Fitting a nanobody to the FAS1 domain of mouse periostin

This site on the FAS1 domain of mouse periostin posed a mixed chemical problem. Its mostly helical surface placed leucines among aspartates, glutamines and exposed backbone, so a binder had to cover greasy side chains while leaving their polar neighbours with partners. All structures and binding changes here were computed, and none was checked by experiment.

Target sequence: DSAKQVIELAGKQQTTFTDLVAQLGLASSLKPDGEYTLLAPVNNAFSDDTLSMDQRLLKLILQNHILKVKVGLSDLYNGQILETIGGKQLRVFVYRTAICIENSCMVRGSKQGRNGAIHIFREII

Starting nanobody: EVQLLESGGGEVQPGGSLRLSCAASGFTVNDNIMSWYRQAPGKQREWVSTILYVNRTKYAESVKGRFTISRDNAKNTLYLQMSSLRAEDTAVYYCAKLEGLTPRSWGDESFVDYWGQGTLVTVKP

Numbering is sequential along each chain and follows no antibody scheme. Periostin residues are marked as the target's, and all others are the nanobody's. Each step was made on the parent sequence, meaning the best design up to that point.

Step 1, Ile33 to Met, Arg56 to Tyr and Arg104 to Glu, appeared in the prediction to compromise binding severely. In CDR1, Ile33 had rested on target Ser52. In CDR2, Arg56 had formed a salt bridge with target Asp48, hydrogen-bonded to the backbone of target Phe46 and leaned on target Leu51. The variant could not be placed reliably. Removing positive charge beside an acidic patch was a plausible cause, but no swap was isolated.

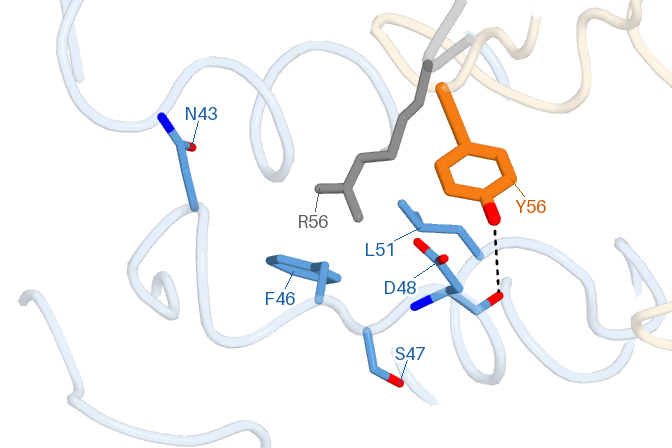
Arg56 to Tyr, with the old side chain gray, the new one orange, and target residues including Phe46, Asp48 and Leu51 blue. The close-ups each come from a single predicted structure, whose polar contacts are dashed; a bond that most other predictions lack is treated as absent in the text.

Step 2 placed Asn30 to Ser and Leu98 to Arg in the parent sequence and left predicted binding about where it was. Position 30 bonded to target Gln23 through its backbone, which serine could do too, while position 98 in CDR3 made no lasting contact either way. Neither swap was kept.

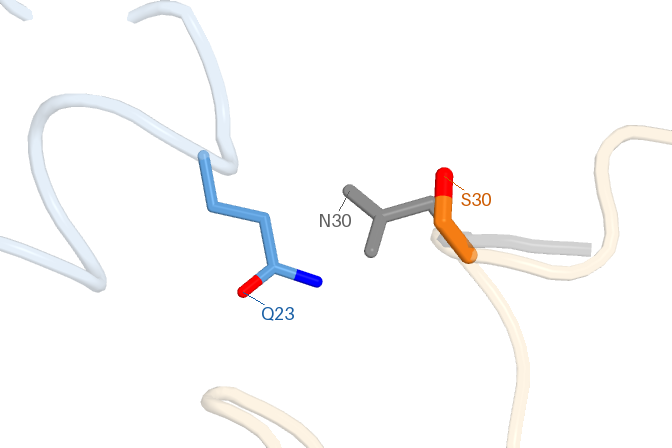
Asn30 to Ser beside target Gln23.

In step 3, what Tyr53 to Ile and Trp106 to Lys did to modelled binding was weaken it. Tyr53 in CDR2 had lain against target Leu51, Ser52 and Leu58 and bonded to the target backbone at Leu51 and Met53. Isoleucine still found packing partners but made neither bond, which may explain the loss. Trp106 had only grazed the target, and lysine found no steady partner.

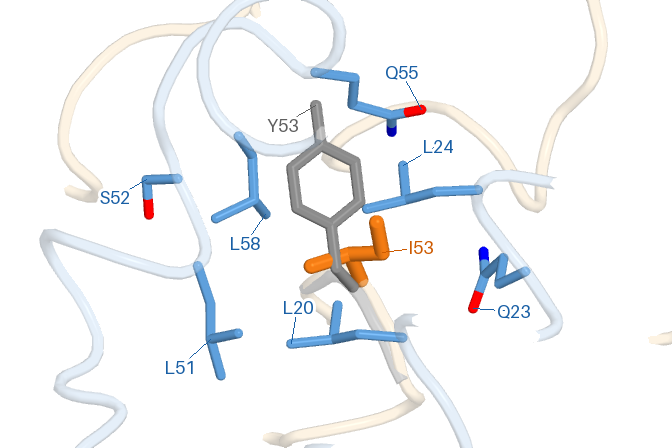
Tyr53 to Ile among target Leu20, Gln23, Leu51 and Gln55.

In step 4, Arg56 to Met and Leu101 to Tyr sharply reduced predicted binding, leaving no dependable pose. Leu101 had only brushed target Asp54. Methionine retains much of arginine's greasy stem but cannot supply its salt bridge or side-chain hydrogen bond, a likely cost, although the bulky tyrosine could also have contributed.

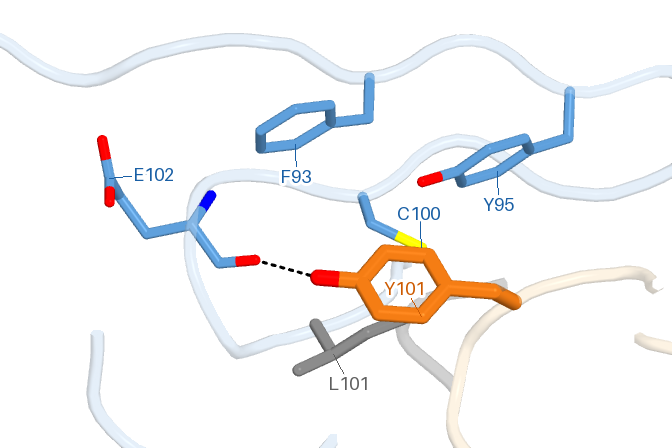
Leu101 to Tyr, with the old binder overlaid on the new pose, near target Phe93, Tyr95, Cys100 and Glu102.

Step 5, Asp31 to Tyr and Tyr53 to Asn, was predicted to compromise binding. Tyr31 engaged target Gln55, which aspartate had hardly reached, and Asn53 kept the backbone bonds while adding hydrogen bonds to target Gln23 and Gln55. However, Asn30 lost its bond to target Gln23. The extra polar contacts may have been a poor trade for an aromatic ring among leucines.

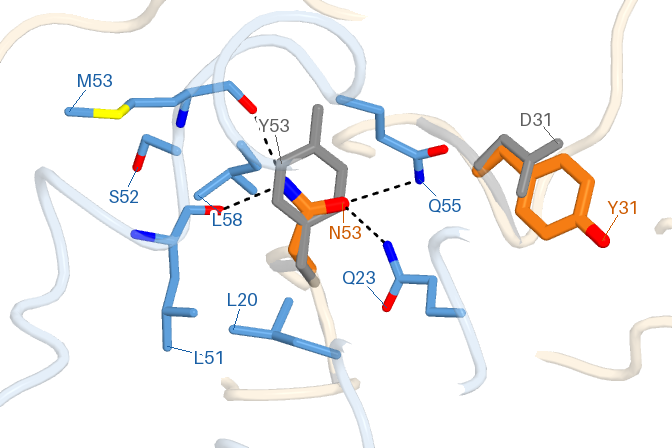
Tyr53 to Asn and Asp31 to Tyr near target Gln23, Leu51, Gln55 and Leu58.

Step 6 put Asp31 to Asn and Lys58 to Asn into the parent sequence and shifted computed binding favorably. Asn31 gained a bond from its backbone to target Gln55, while position 58 in CDR2 traded packing and a salt bridge with target Asp48 for a hydrogen bond. Shedding a negative charge at position 31 may have suited this acidic site. Both swaps were carried forward.

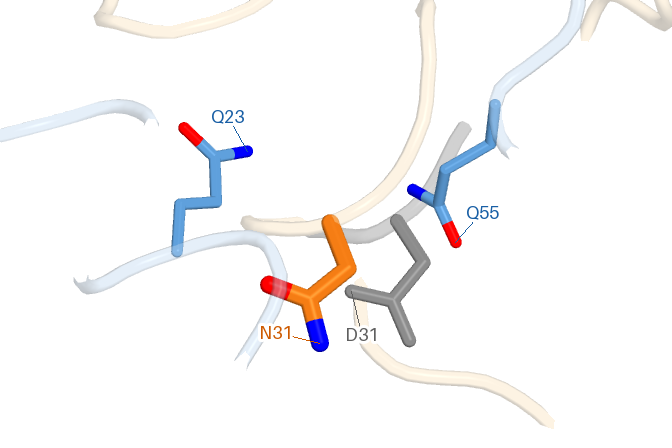
Asp31 to Asn beside target Gln23 and Gln55.

In step 7, the predicted effect of Asn31 to Ser, Leu101 to Val and Thr102 to Lys was to strengthen binding. Ser31 kept the bond to target Gln55 and added one to the backbone of target Gln23. Val101 bonded through its backbone to target Ser52, which leucine had merely skimmed, so the smaller residues perhaps let the loops settle closer. Lys102 had no stable contact, like the threonine before it. All three swaps joined the parent sequence.

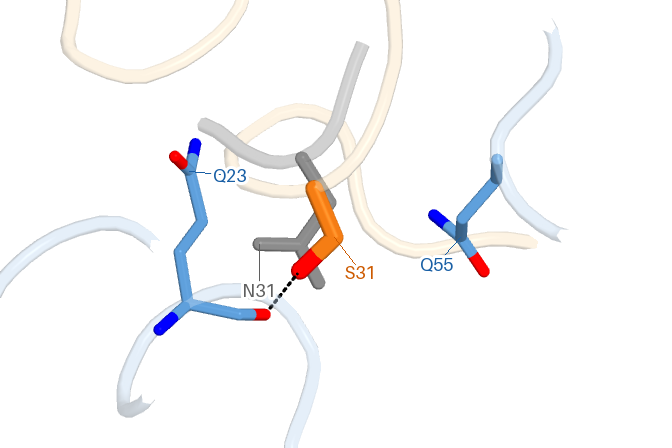
Asn31 to Ser beside target Gln23 and Gln55.

In step 8, Asn32 to Tyr and Asn58 back to Lys boosted modelled binding, and both were kept. Position 32, previously without a steady partner, now lay against target Gln55, a glutamine being a reasonable match for a flat ring. Lys58 restored the salt bridge with target Asp48. Either swap or both could have supplied the gain.

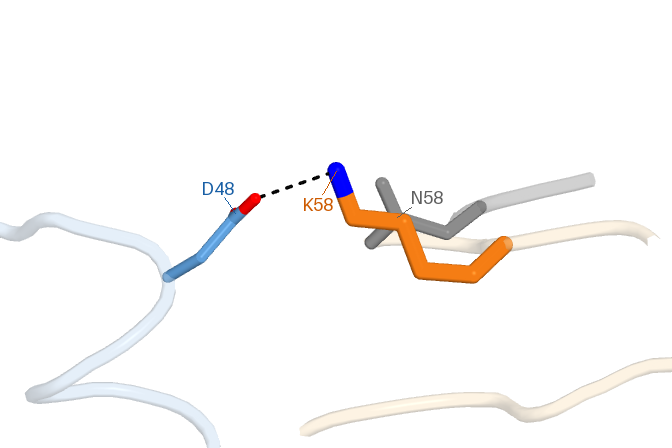
Asn58 to Lys beside target Asp48.

Step 9, Leu52 to Trp, Tyr53 to Thr and Val101 to Tyr, appeared to damage predicted binding badly. Leu52 had fitted against target Leu51 and Ser52, Tyr53 had covered the target's leucines, and Val101 had held target Ser52. No trustworthy pose emerged, so crowding by the new rings and loss of the old one remained only possible explanations.

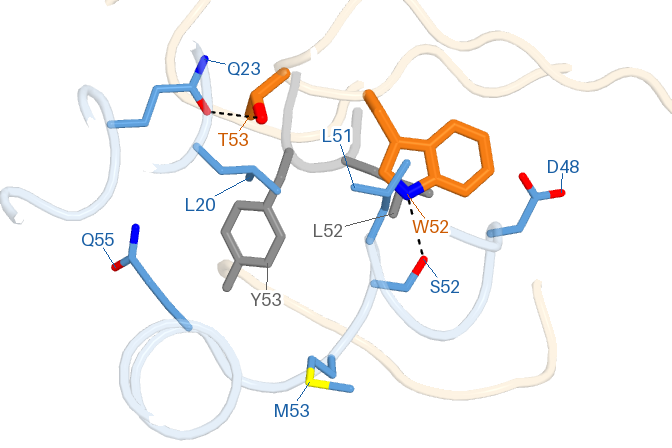
Tyr53 to Thr and Leu52 to Trp near target Leu20, Asp48, Leu51 and Ser52.

Step 10 introduced Pro103 to Ser and Arg104 to Ser into CDR3 and left computed binding essentially unmoved. Proline's packing against target Asp48 and Asp49 gave way to hydrogen bonds with target Asp49, while position 104 had no steady contact before or after. The parent sequence stayed as it was.

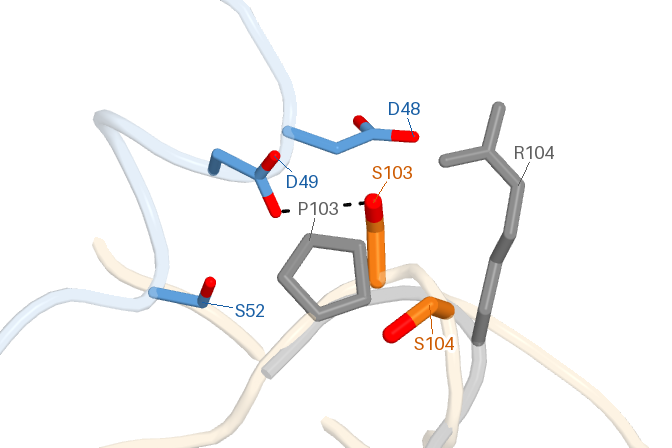
Pro103 to Ser and Arg104 to Ser near target Asp48, Asp49 and Ser52.

In step 11, what Glu99 to Arg and Pro103 to His did to predicted binding was weaken it slightly. Arg99 turned a like-charge approach to target Asp54 into a salt bridge and added a backbone bond with target Gln55. His103 kept proline's contact with target Asp48 but lost target Asp49. The contacts looked favorable on balance and did not explain the result.

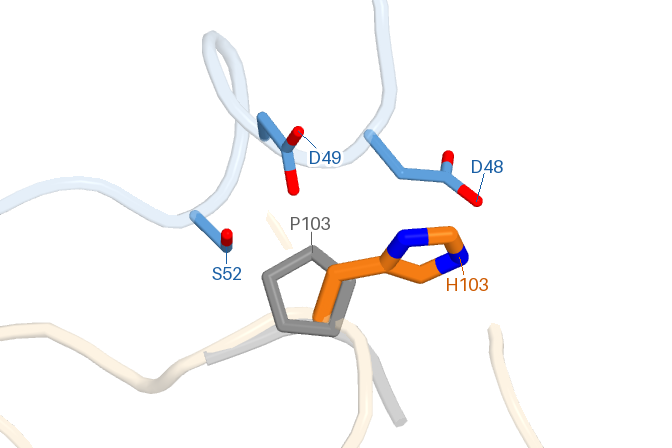
Pro103 to His near target Asp48, Asp49 and Ser52.

In step 12, Val101 to Pro, Lys102 to Thr and Pro103 to Ser reduced expected binding. Ser103 again bonded to target Asp49, and Thr102 made only glancing contact. Proline has no backbone NH, which probably explained the lost backbone-to-backbone bond with target Ser52. In CDR1, Ser31 also let go of target Gln23, and Tyr32 of target Gln55.

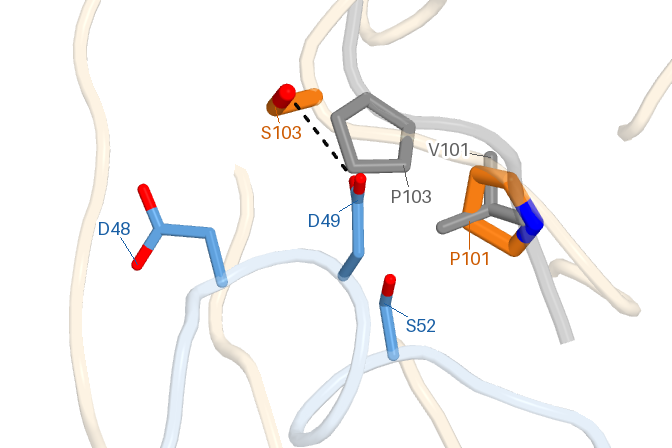
Pro103 to Ser and Val101 to Pro near target Asp48, Asp49 and Ser52.

Step 13, Ser31 to Phe, Ile33 to Tyr and Pro103 to Asn, was computed to compromise binding heavily. The old residues had touched target Gln23, Gln55, Ser52, Asp48 and Asp49, and the variant had no credible placement. Large rings may not have fitted where serine and isoleucine sat close to the surface.

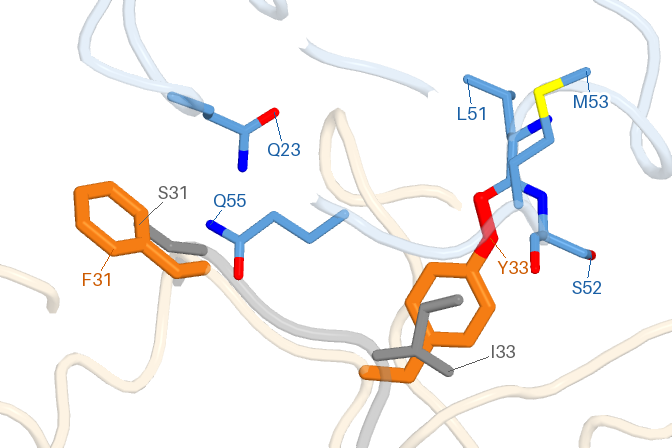
Ile33 to Tyr and Ser31 to Phe near target Gln23, Ser52 and Gln55.

Step 14 placed Ser31 to Asn, Tyr32 to Gln and Gly100 to Asn in the parent sequence and shifted predicted binding unfavorably. Asn31 lacked serine's bond to the backbone of target Gln23, and Gln32 scarcely reached target Gln55. Position 100 stayed marginal. Undoing the CDR1 contacts gained in steps 7 and 8 was the likely cost.

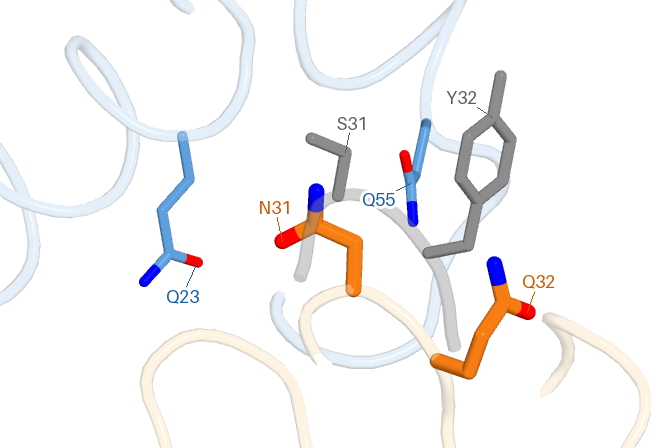
Ser31 to Asn and Tyr32 to Gln beside target Gln23 and Gln55.

In step 15, the modelled effect of Pro103 to Ser and Ser105 to Asn was to strengthen binding, and both were kept. Ser103 exchanged proline's packing for hydrogen bonds to target Asp49, Tyr53 added contact with target Gln23 and Ser52, and Trp106 settled against target Ser52. Position 105 had no lasting contact in either form. Since Ser103 had made the same bonds in steps 10 and 12 without a gain, its companions seemed to matter, perhaps through loop shape.

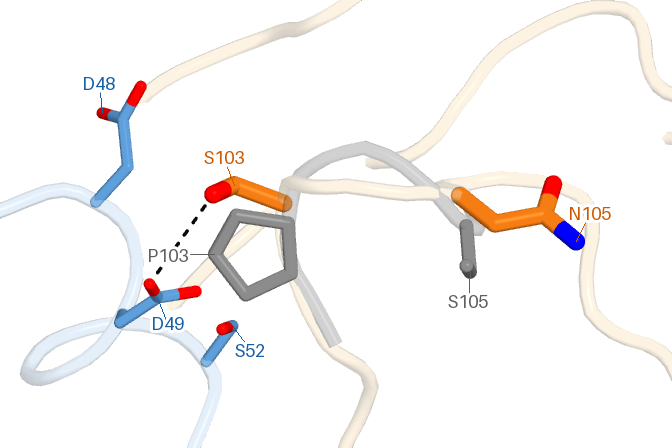
Pro103 to Ser and Ser105 to Asn near target Asp48, Asp49 and Ser52.

In step 16, Tyr53 to Leu and Lys58 to Asn greatly reduced predicted binding. Leucine still touched target Leu20, Gln23 and Leu24 but lost the rest of tyrosine's packing and all its hydrogen bonds. Asn58 replaced the salt bridge to target Asp48 with a hydrogen bond. That same swap had been part of a gain in step 6, making position 53 the likelier culprit.

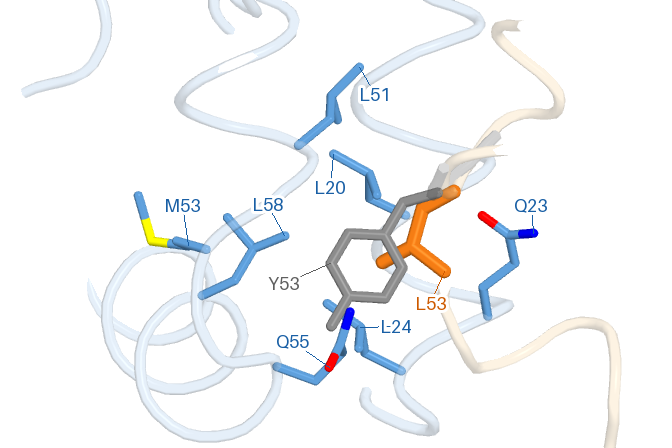
Tyr53 to Leu among target Leu20, Gln23, Leu24, Leu51 and Leu58.

The best design came from step 15 and was predicted to bind far better than the start. It carried Ser31, Tyr32, Val101, Lys102, Ser103 and Asn105.

Final sequence: EVQLLESGGGEVQPGGSLRLSCAASGFTVNSYIMSWYRQAPGKQREWVSTILYVNRTKYAESVKGRFTISRDNAKNTLYLQMSSLRAEDTAVYYCAKLEGVKSRNWGDESFVDYWGQGTLVTVKP

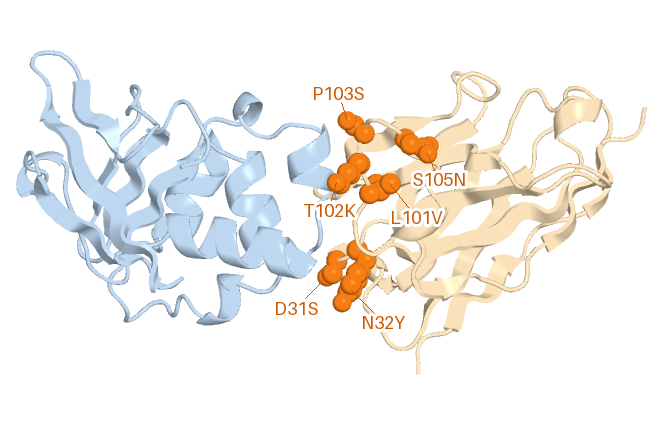
The final complex, with the target pale blue, the binder pale orange and side chains that differ from the start as orange spheres.

The predictions favored an interface built around CDR2. Tyr53 spanned the target's leucines while bonding to its backbone, flanked by hydrophobic Leu52 and Val54, and Arg56 paired with target Asp48. Lys58 shared that aspartate, though asparagine was tolerated there. Around this core, the models preferred a small hydrogen-bonding residue at 31, an aromatic at 32 against target Gln55, valine at 101 with its backbone available to target Ser52, and serine at 103 when accompanied by Asn105.

They disfavored replacing Tyr53 or Arg56, exchanging Ile33 for a longer or bulkier residue, and putting proline or tyrosine at 101. Those swaps always came with others, so the strongest warnings were the repeated ones, above all against losing the tyrosine at 53.